# Swapping residues in an antibody against a Kribbella DUF6318 protein

The target, a DUF6318 domain-containing protein from Kribbella: MPQRPKTAAGVSLSAAESFVRYYVSLLNYASTTGDVAPMMSASAASCNQCKLYADYVAKVNAANGGLTGDYFERVDDVPDLFRGDGGRVGGYAAVTIGAYTSKDSPSAKPVTSTVRKYKREFTLLDQQGSWVMAAMRLTAQ

The starting antibody Fv: VH: EVQLVESGGGLVQPGGSLRLSCAASGFLFDVRGMSWVRQAPGKGLEWVSLIQLNGIQKYYADSVKGRFTISRDNSKNTLYLQMNSLRAEDTAVYYCARVKSPLTELGPDVWGQGTLVTVSS VL: DIQMTQSPSSLSASVGDRVTITCQASQDISAYLNWYQQKPGKAPKLLIYDADSLQTGVPSRFSGSGSGTDFTFTISSLQPEDIATYYCQQYYNDKWTFGQGTKVEIK

The heavy-chain loops meet a helical stretch of the target, including L52, Y56 and K59, and the loop around D104. The light-chain loops face strands carrying R116, K119, R137 and T139. Numbering is sequential along each chain. Every structure and outcome here is a computational prediction, with no assay behind it.

Each step is compared with the working design, the best so far.

## Step 1: light-chain Y32S

Problem: What happens when a CDR-L1 tyrosine shrinks to serine?

Solution: Y32S is predicted to improve binding greatly and enters the working design. The tyrosine packs against target R137 and T139 and hydrogen-bonds to T139, whereas serine only grazes T139 and A140. Light-chain Y91 also loses its backbone hydrogen bond to R137.

In exchange, light-chain A31 settles against target A140 with a backbone hydrogen bond, and heavy-chain V2 reaches target D104. The bulky ring may have been keeping the antibody from seating closely.

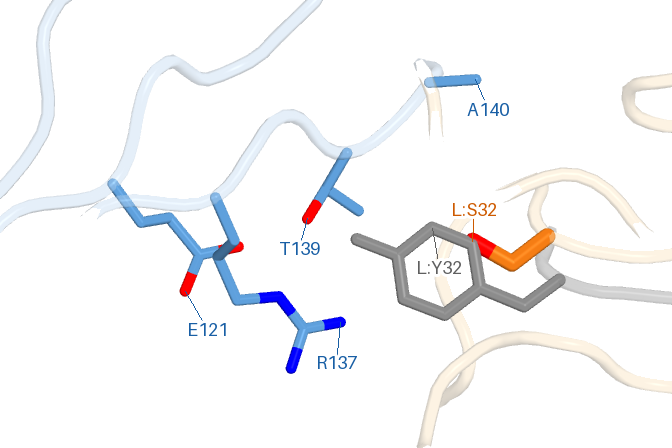
Light-chain Y32S beside target R137, T139 and A140, with the old side chain gray, the new one orange and target residues blue. Here and below, any dashes link polar atoms that lie close in one sampled model; the text follows the consensus of the predictions, so the two can differ.

## Step 2: heavy-chain P102V

Problem: Can valine stand in for proline in CDR-H3?

Solution: P102V is predicted to be harmless but no help, and is not kept. Proline rests against target Y56, and valine against target Y100. Trading one aromatic neighbour for another plausibly comes out even.

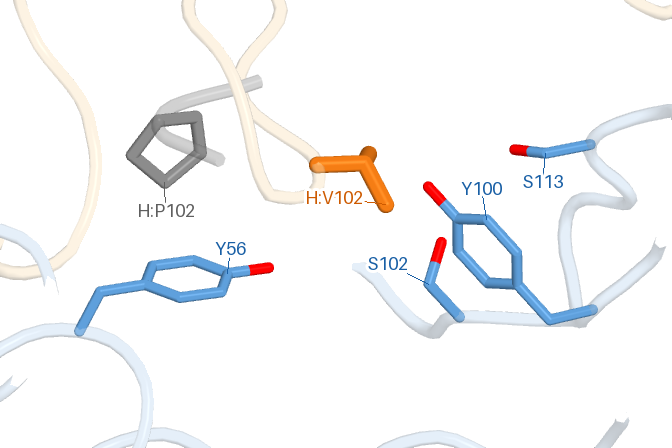
Heavy-chain P102V near target Y56 and Y100, with the old binder laid onto the new pose.

## Step 3: heavy-chain L28E + light-chain S32E

Problem: How does a glutamate in each of CDR-H1 and CDR-L1 fare?

Solution: The pair is predicted to bind far worse and is dropped. Heavy-chain L28 packs against target A63 and shares a backbone hydrogen bond with D104. Glutamate loses both and lies against D104, itself an acid.

Light-chain E32 gains a salt bridge to target R137, packing against T139 and a hydrogen bond to the A140 backbone, but neighbouring A31 stops packing against A140. The blame cannot be divided between the swaps.

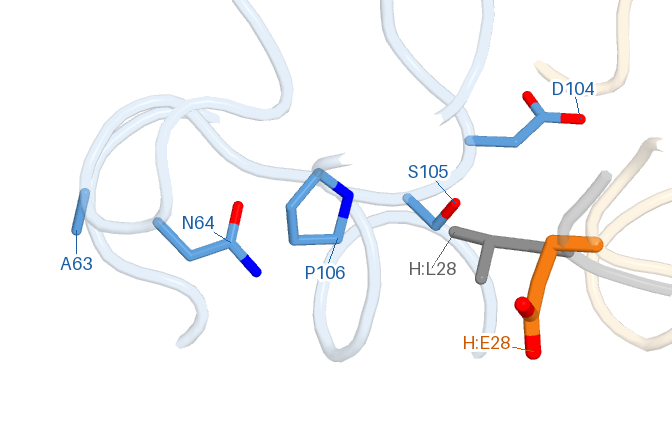
Heavy-chain L28E with target A63, D104, S105 and P106.

## Step 4: light-chain S32R

Problem: What does a long, positive side chain do at this CDR-L1 position?

Solution: S32R is predicted to weaken binding, so serine stays. Arginine makes far more contact than serine, packing against target R137 and T139 and hydrogen-bonding to T139 and the L138 backbone. However, it brings positive charge close to R137, and light-chain A31 loses its backbone bond to A140. Repulsion and crowding probably outweigh the added contacts.

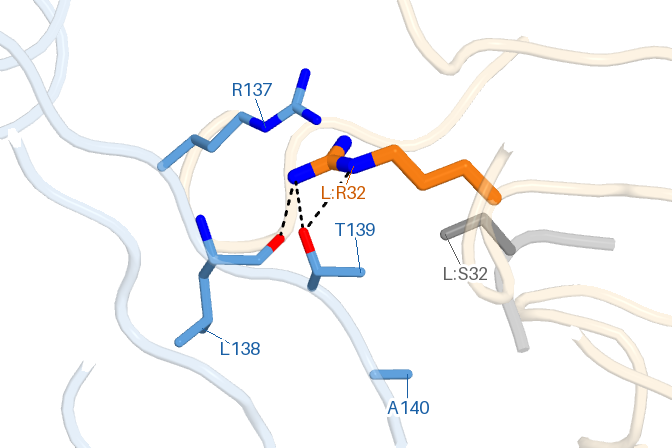
Light-chain S32R with target R137, L138, T139 and A140.

## Step 5: heavy-chain L53E

Problem: Does it matter if a CDR-H2 leucine becomes acidic?

Solution: L53E is expected to leave affinity about the same and is not adopted. Leucine touches target L52 and D55, while glutamate keeps only L52. Elsewhere, heavy-chain D30 and E105 gain salt bridges to target K59 and R137, while heavy-chain V31 and Q57 lose packing against V60 and N48. The gains and losses appear to cancel.

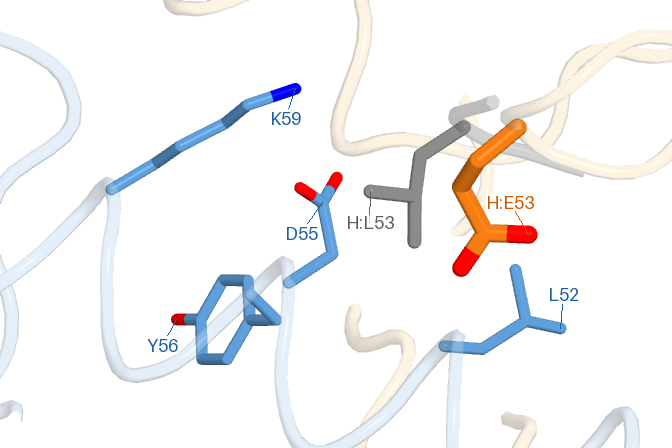
Heavy-chain L53E with target L52, D55, Y56 and K59.

## Step 6: heavy-chain L28S + light-chain S30R

Problem: What follows from a serine in CDR-H1 together with an arginine in CDR-L1?

Solution: This pair is expected to reduce affinity sharply and is discarded. Heavy-chain S28 still touches target D104 but loses leucine's backbone bond to it and the packing against A63. Heavy-chain V2, F27 and R98 also let go of D104, costing a salt bridge.

Light-chain R30, replacing a serine with only glancing contacts, pairs with target E121 but presses against the like-charged K119. Either swap could be responsible, although both large predicted losses so far involve replacing L28.

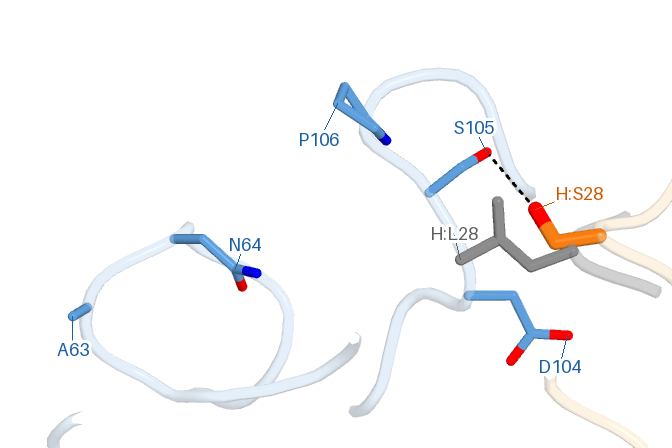
Heavy-chain L28S with target A63, D104, S105 and P106.

## Step 7: light-chain S30E + D50M

Problem: What if CDR-L1 gains an acid while CDR-L2 loses one?

Solution: Together the swaps are predicted to strengthen binding, and both join the working design. Where S30 only brushes the target, E30 forms a salt bridge with K119, hydrogen-bonds to Q141 and packs against T139, though it sits near the acidic E121.

M50 keeps aspartate's backbone hydrogen bond to target R116 and its packing against R116 and A140, where a nonpolar side chain may fit more comfortably. Light-chain A31 loses its backbone bond to A140, so that bond appears dispensable. Neither swap is tested alone, and they share the credit.

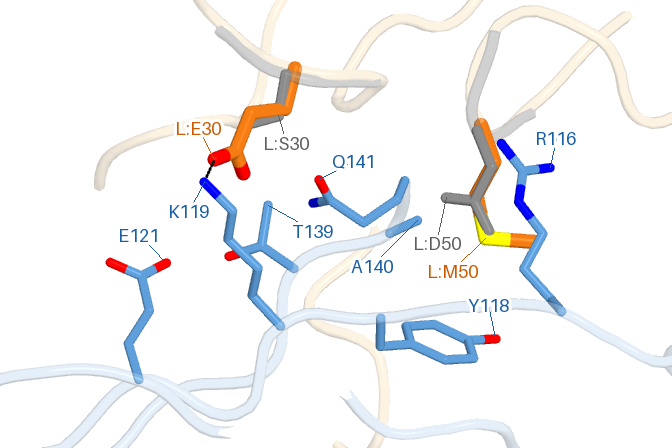
Light-chain S30E + D50M with target R116, K119, E121, T139, A140 and Q141.

## Step 8: heavy-chain N54D

Problem: What does turning a CDR-H2 amide into an acid achieve?

Solution: Predicted binding hardly moves, and N54 stays. The two residues have similar shapes, and both rest against target L52. Heavy-chain Q57 adds a hydrogen bond to the target N48 backbone and packing against L52, without evident benefit.

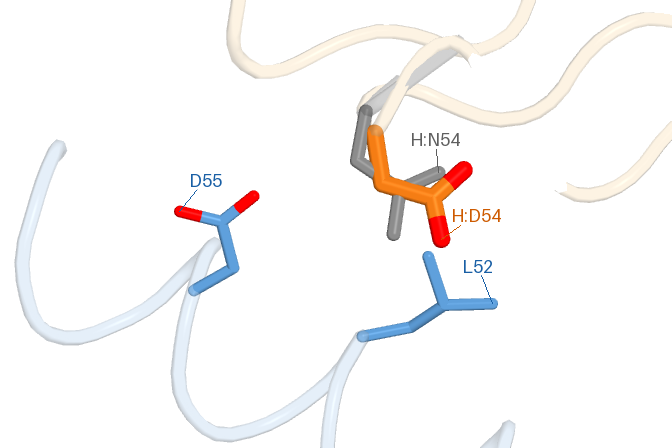
Heavy-chain N54D with target L52 and D55.

## Step 9: light-chain S32G + Y49F

Problem: What comes of trimming both a CDR-L1 serine and a framework tyrosine?

Solution: The pair is predicted to be harmless, with no gain, and is left out. Glycine gives up serine's faint touch on target T139, and neither residue at position 49 engages the target steadily. This fits the idea that serine's value lies in being small.

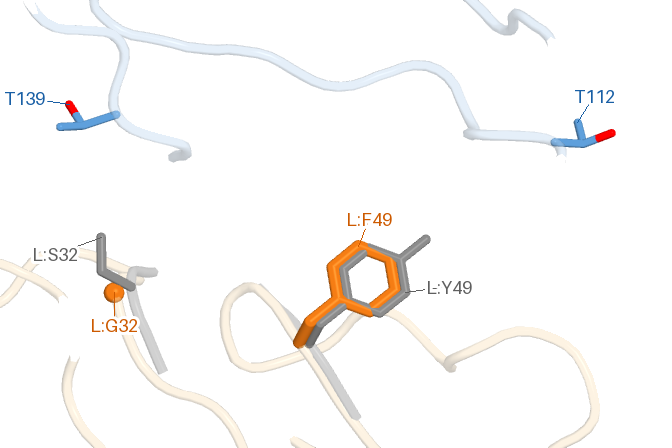
Light-chain S32G + Y49F with target T112 and T139.

## Step 10: heavy-chain T104V

Problem: Does this CDR-H3 threonine need its hydroxyl?

Solution: T104V is predicted to bind about as well and is not carried forward. Valine is nearly the same shape as threonine and packs against the same target residues, Y118 and L138. Shape seems to count for more than the hydroxyl here.

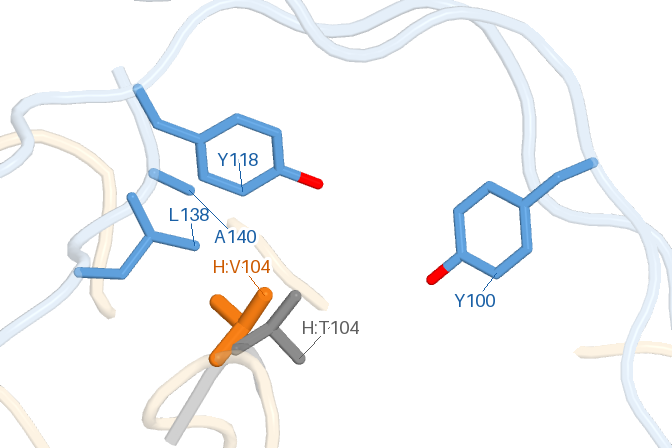
Heavy-chain T104V with target Y118 and L138.

## Step 11: heavy-chain N54D + light-chain S53I

Problem: How does N54D fare alongside an isoleucine in CDR-L2?

Solution: The combination is predicted to impair binding and is set aside. Light-chain S53 hydrogen-bonds to target R116, which isoleucine's nonpolar side chain can only graze. Heavy-chain D54 loses asparagine's packing against target L52 and lightly touches D55. Because N54D alone is neutral in step 8, the lost serine bond is the likelier cause, though the swaps may interact.

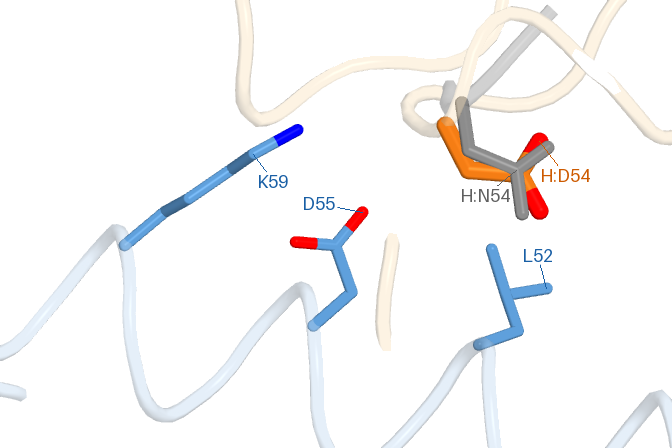
Heavy-chain N54D with target L52, D55 and K59.

## Step 12: light-chain D52H

Problem: What is the effect of histidine in place of a CDR-L2 aspartate?

Solution: D52H is expected to make little difference to affinity, and aspartate remains. Its salt bridge with target R116 gives way to faint contact with R116 and Q141. The contacts do not explain why this costs so little, although salt bridges exposed to water often contribute only modestly.

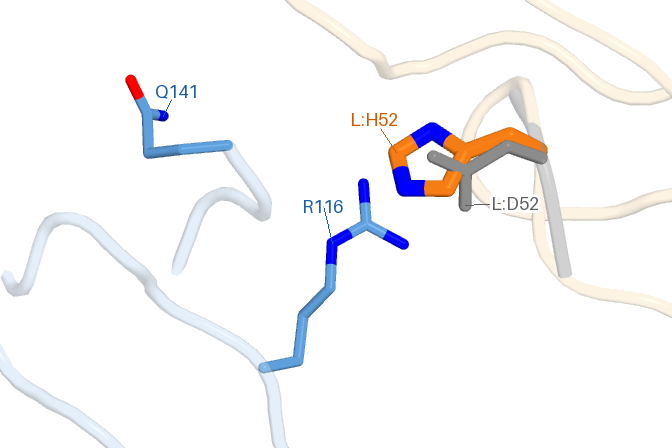
Light-chain D52H with target R116 and Q141.

## Step 13: heavy-chain P102V

Problem: How does this CDR-H3 swap behave now that the light chain carries S30E + D50M?

Solution: P102V is again predicted to be neutral and is not kept. Valine trades proline's packing against target Y56 for Y100, this time adding a backbone hydrogen bond to Y56. Either small nonpolar residue appears to serve.

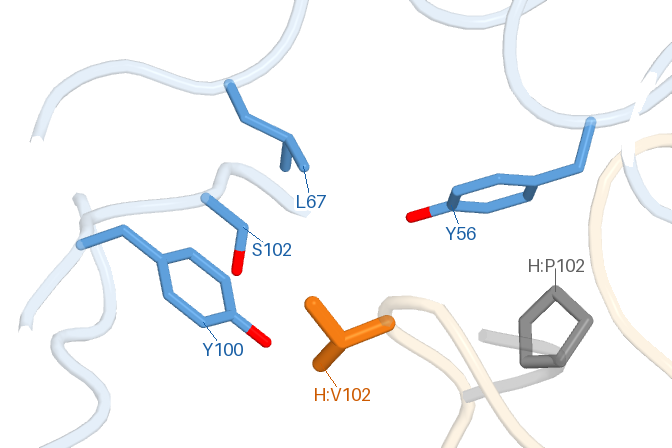
Heavy-chain P102V near target Y56, L67 and Y100, with the old binder laid onto the new pose.

## Step 14: heavy-chain V99I

Problem: What does one extra carbon do near the start of CDR-H3?

Solution: V99I leaves predicted binding essentially unchanged, so valine stays. Neither side chain makes lasting contact with the target, which probably explains the indifference.

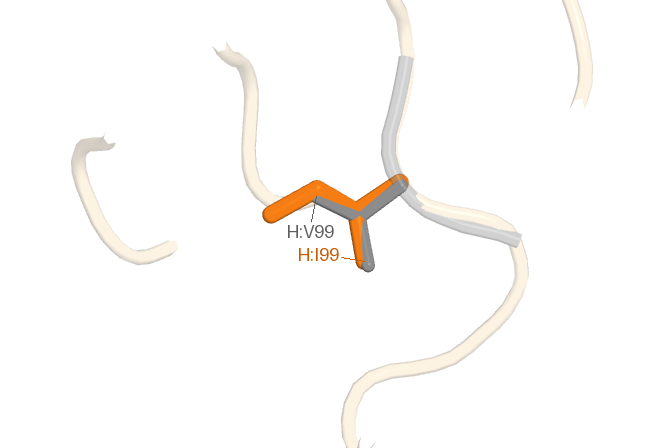
Heavy-chain V99I, with no target residue close enough to be drawn.

## Step 15: heavy-chain G26M

Problem: What happens when a CDR-H1 glycine acquires a long side chain?

Solution: G26M is predicted to be neither helpful nor harmful and is not adopted. Like glycine, methionine only skims target D104 and S105, apparently finding nothing to fill.

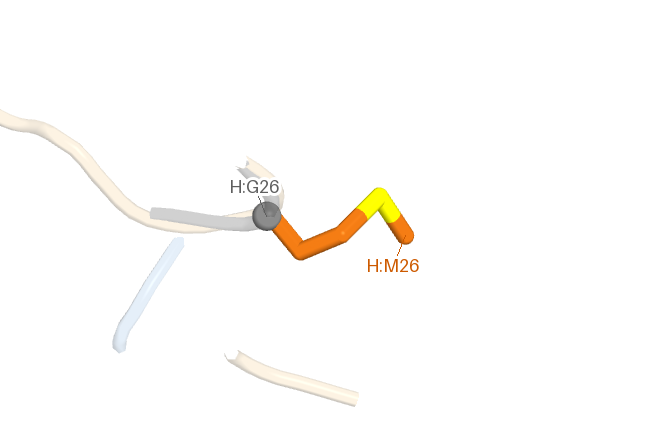
Heavy-chain G26M, with no target residue close enough to be drawn.

## The final design

The best design comes from step 7 and carries light-chain S30E + Y32S + D50M, with the heavy chain unchanged. Its interface is modelled with confidence, and it is predicted to bind far better than the start.

Its sequence: VH: EVQLVESGGGLVQPGGSLRLSCAASGFLFDVRGMSWVRQAPGKGLEWVSLIQLNGIQKYYADSVKGRFTISRDNSKNTLYLQMNSLRAEDTAVYYCARVKSPLTELGPDVWGQGTLVTVSS VL: DIQMTQSPSSLSASVGDRVTITCQASQDIEASLNWYQQKPGKAPKLLIYMADSLQTGVPSRFSGSGSGTDFTFTISSLQPEDIATYYCQQYYNDKWTFGQGTKVEIK

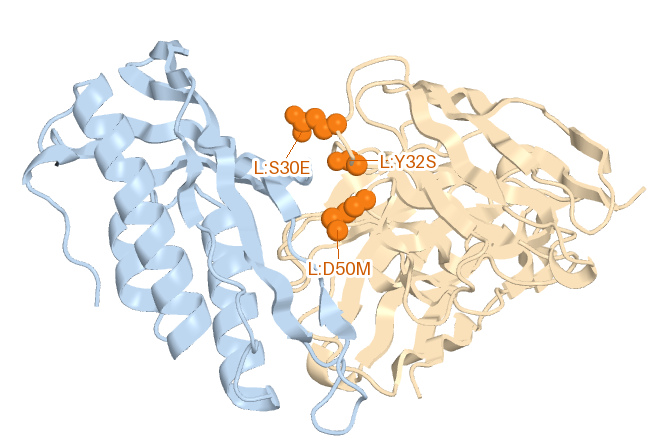
The whole final complex, with the target pale blue, the binder pale orange and side chains that differ from the start as orange spheres.

## What this target wants

On the light chain, the predictions favor a small residue at position 32, facing target T139, over bulky tyrosine or arginine. They favor E30 and M50 as a pair, placing an acid by target K119 and a nonpolar side chain against R116 and A140. They also appear to favor a hydrogen-bonding residue at position 53 for R116, while the salt bridge from D52 seems optional.

On the heavy chain, the modelled interface rests on V31, P102 and L103 against target Y56, on CDR-H2 against L52, and on T104 against Y118 and L138. Small nonpolar side chains are tolerated at 102 and 104. Heavy-chain R32 and R98 supply positive charge for target D104, beside F27 and L28. The predictions favor keeping that leucine, although it is only ever replaced in paired swaps.

The changes to avoid are those that crowd light-chain position 32, put positive charge beside target R137 or K119, or loosen the heavy chain's hold on target D104.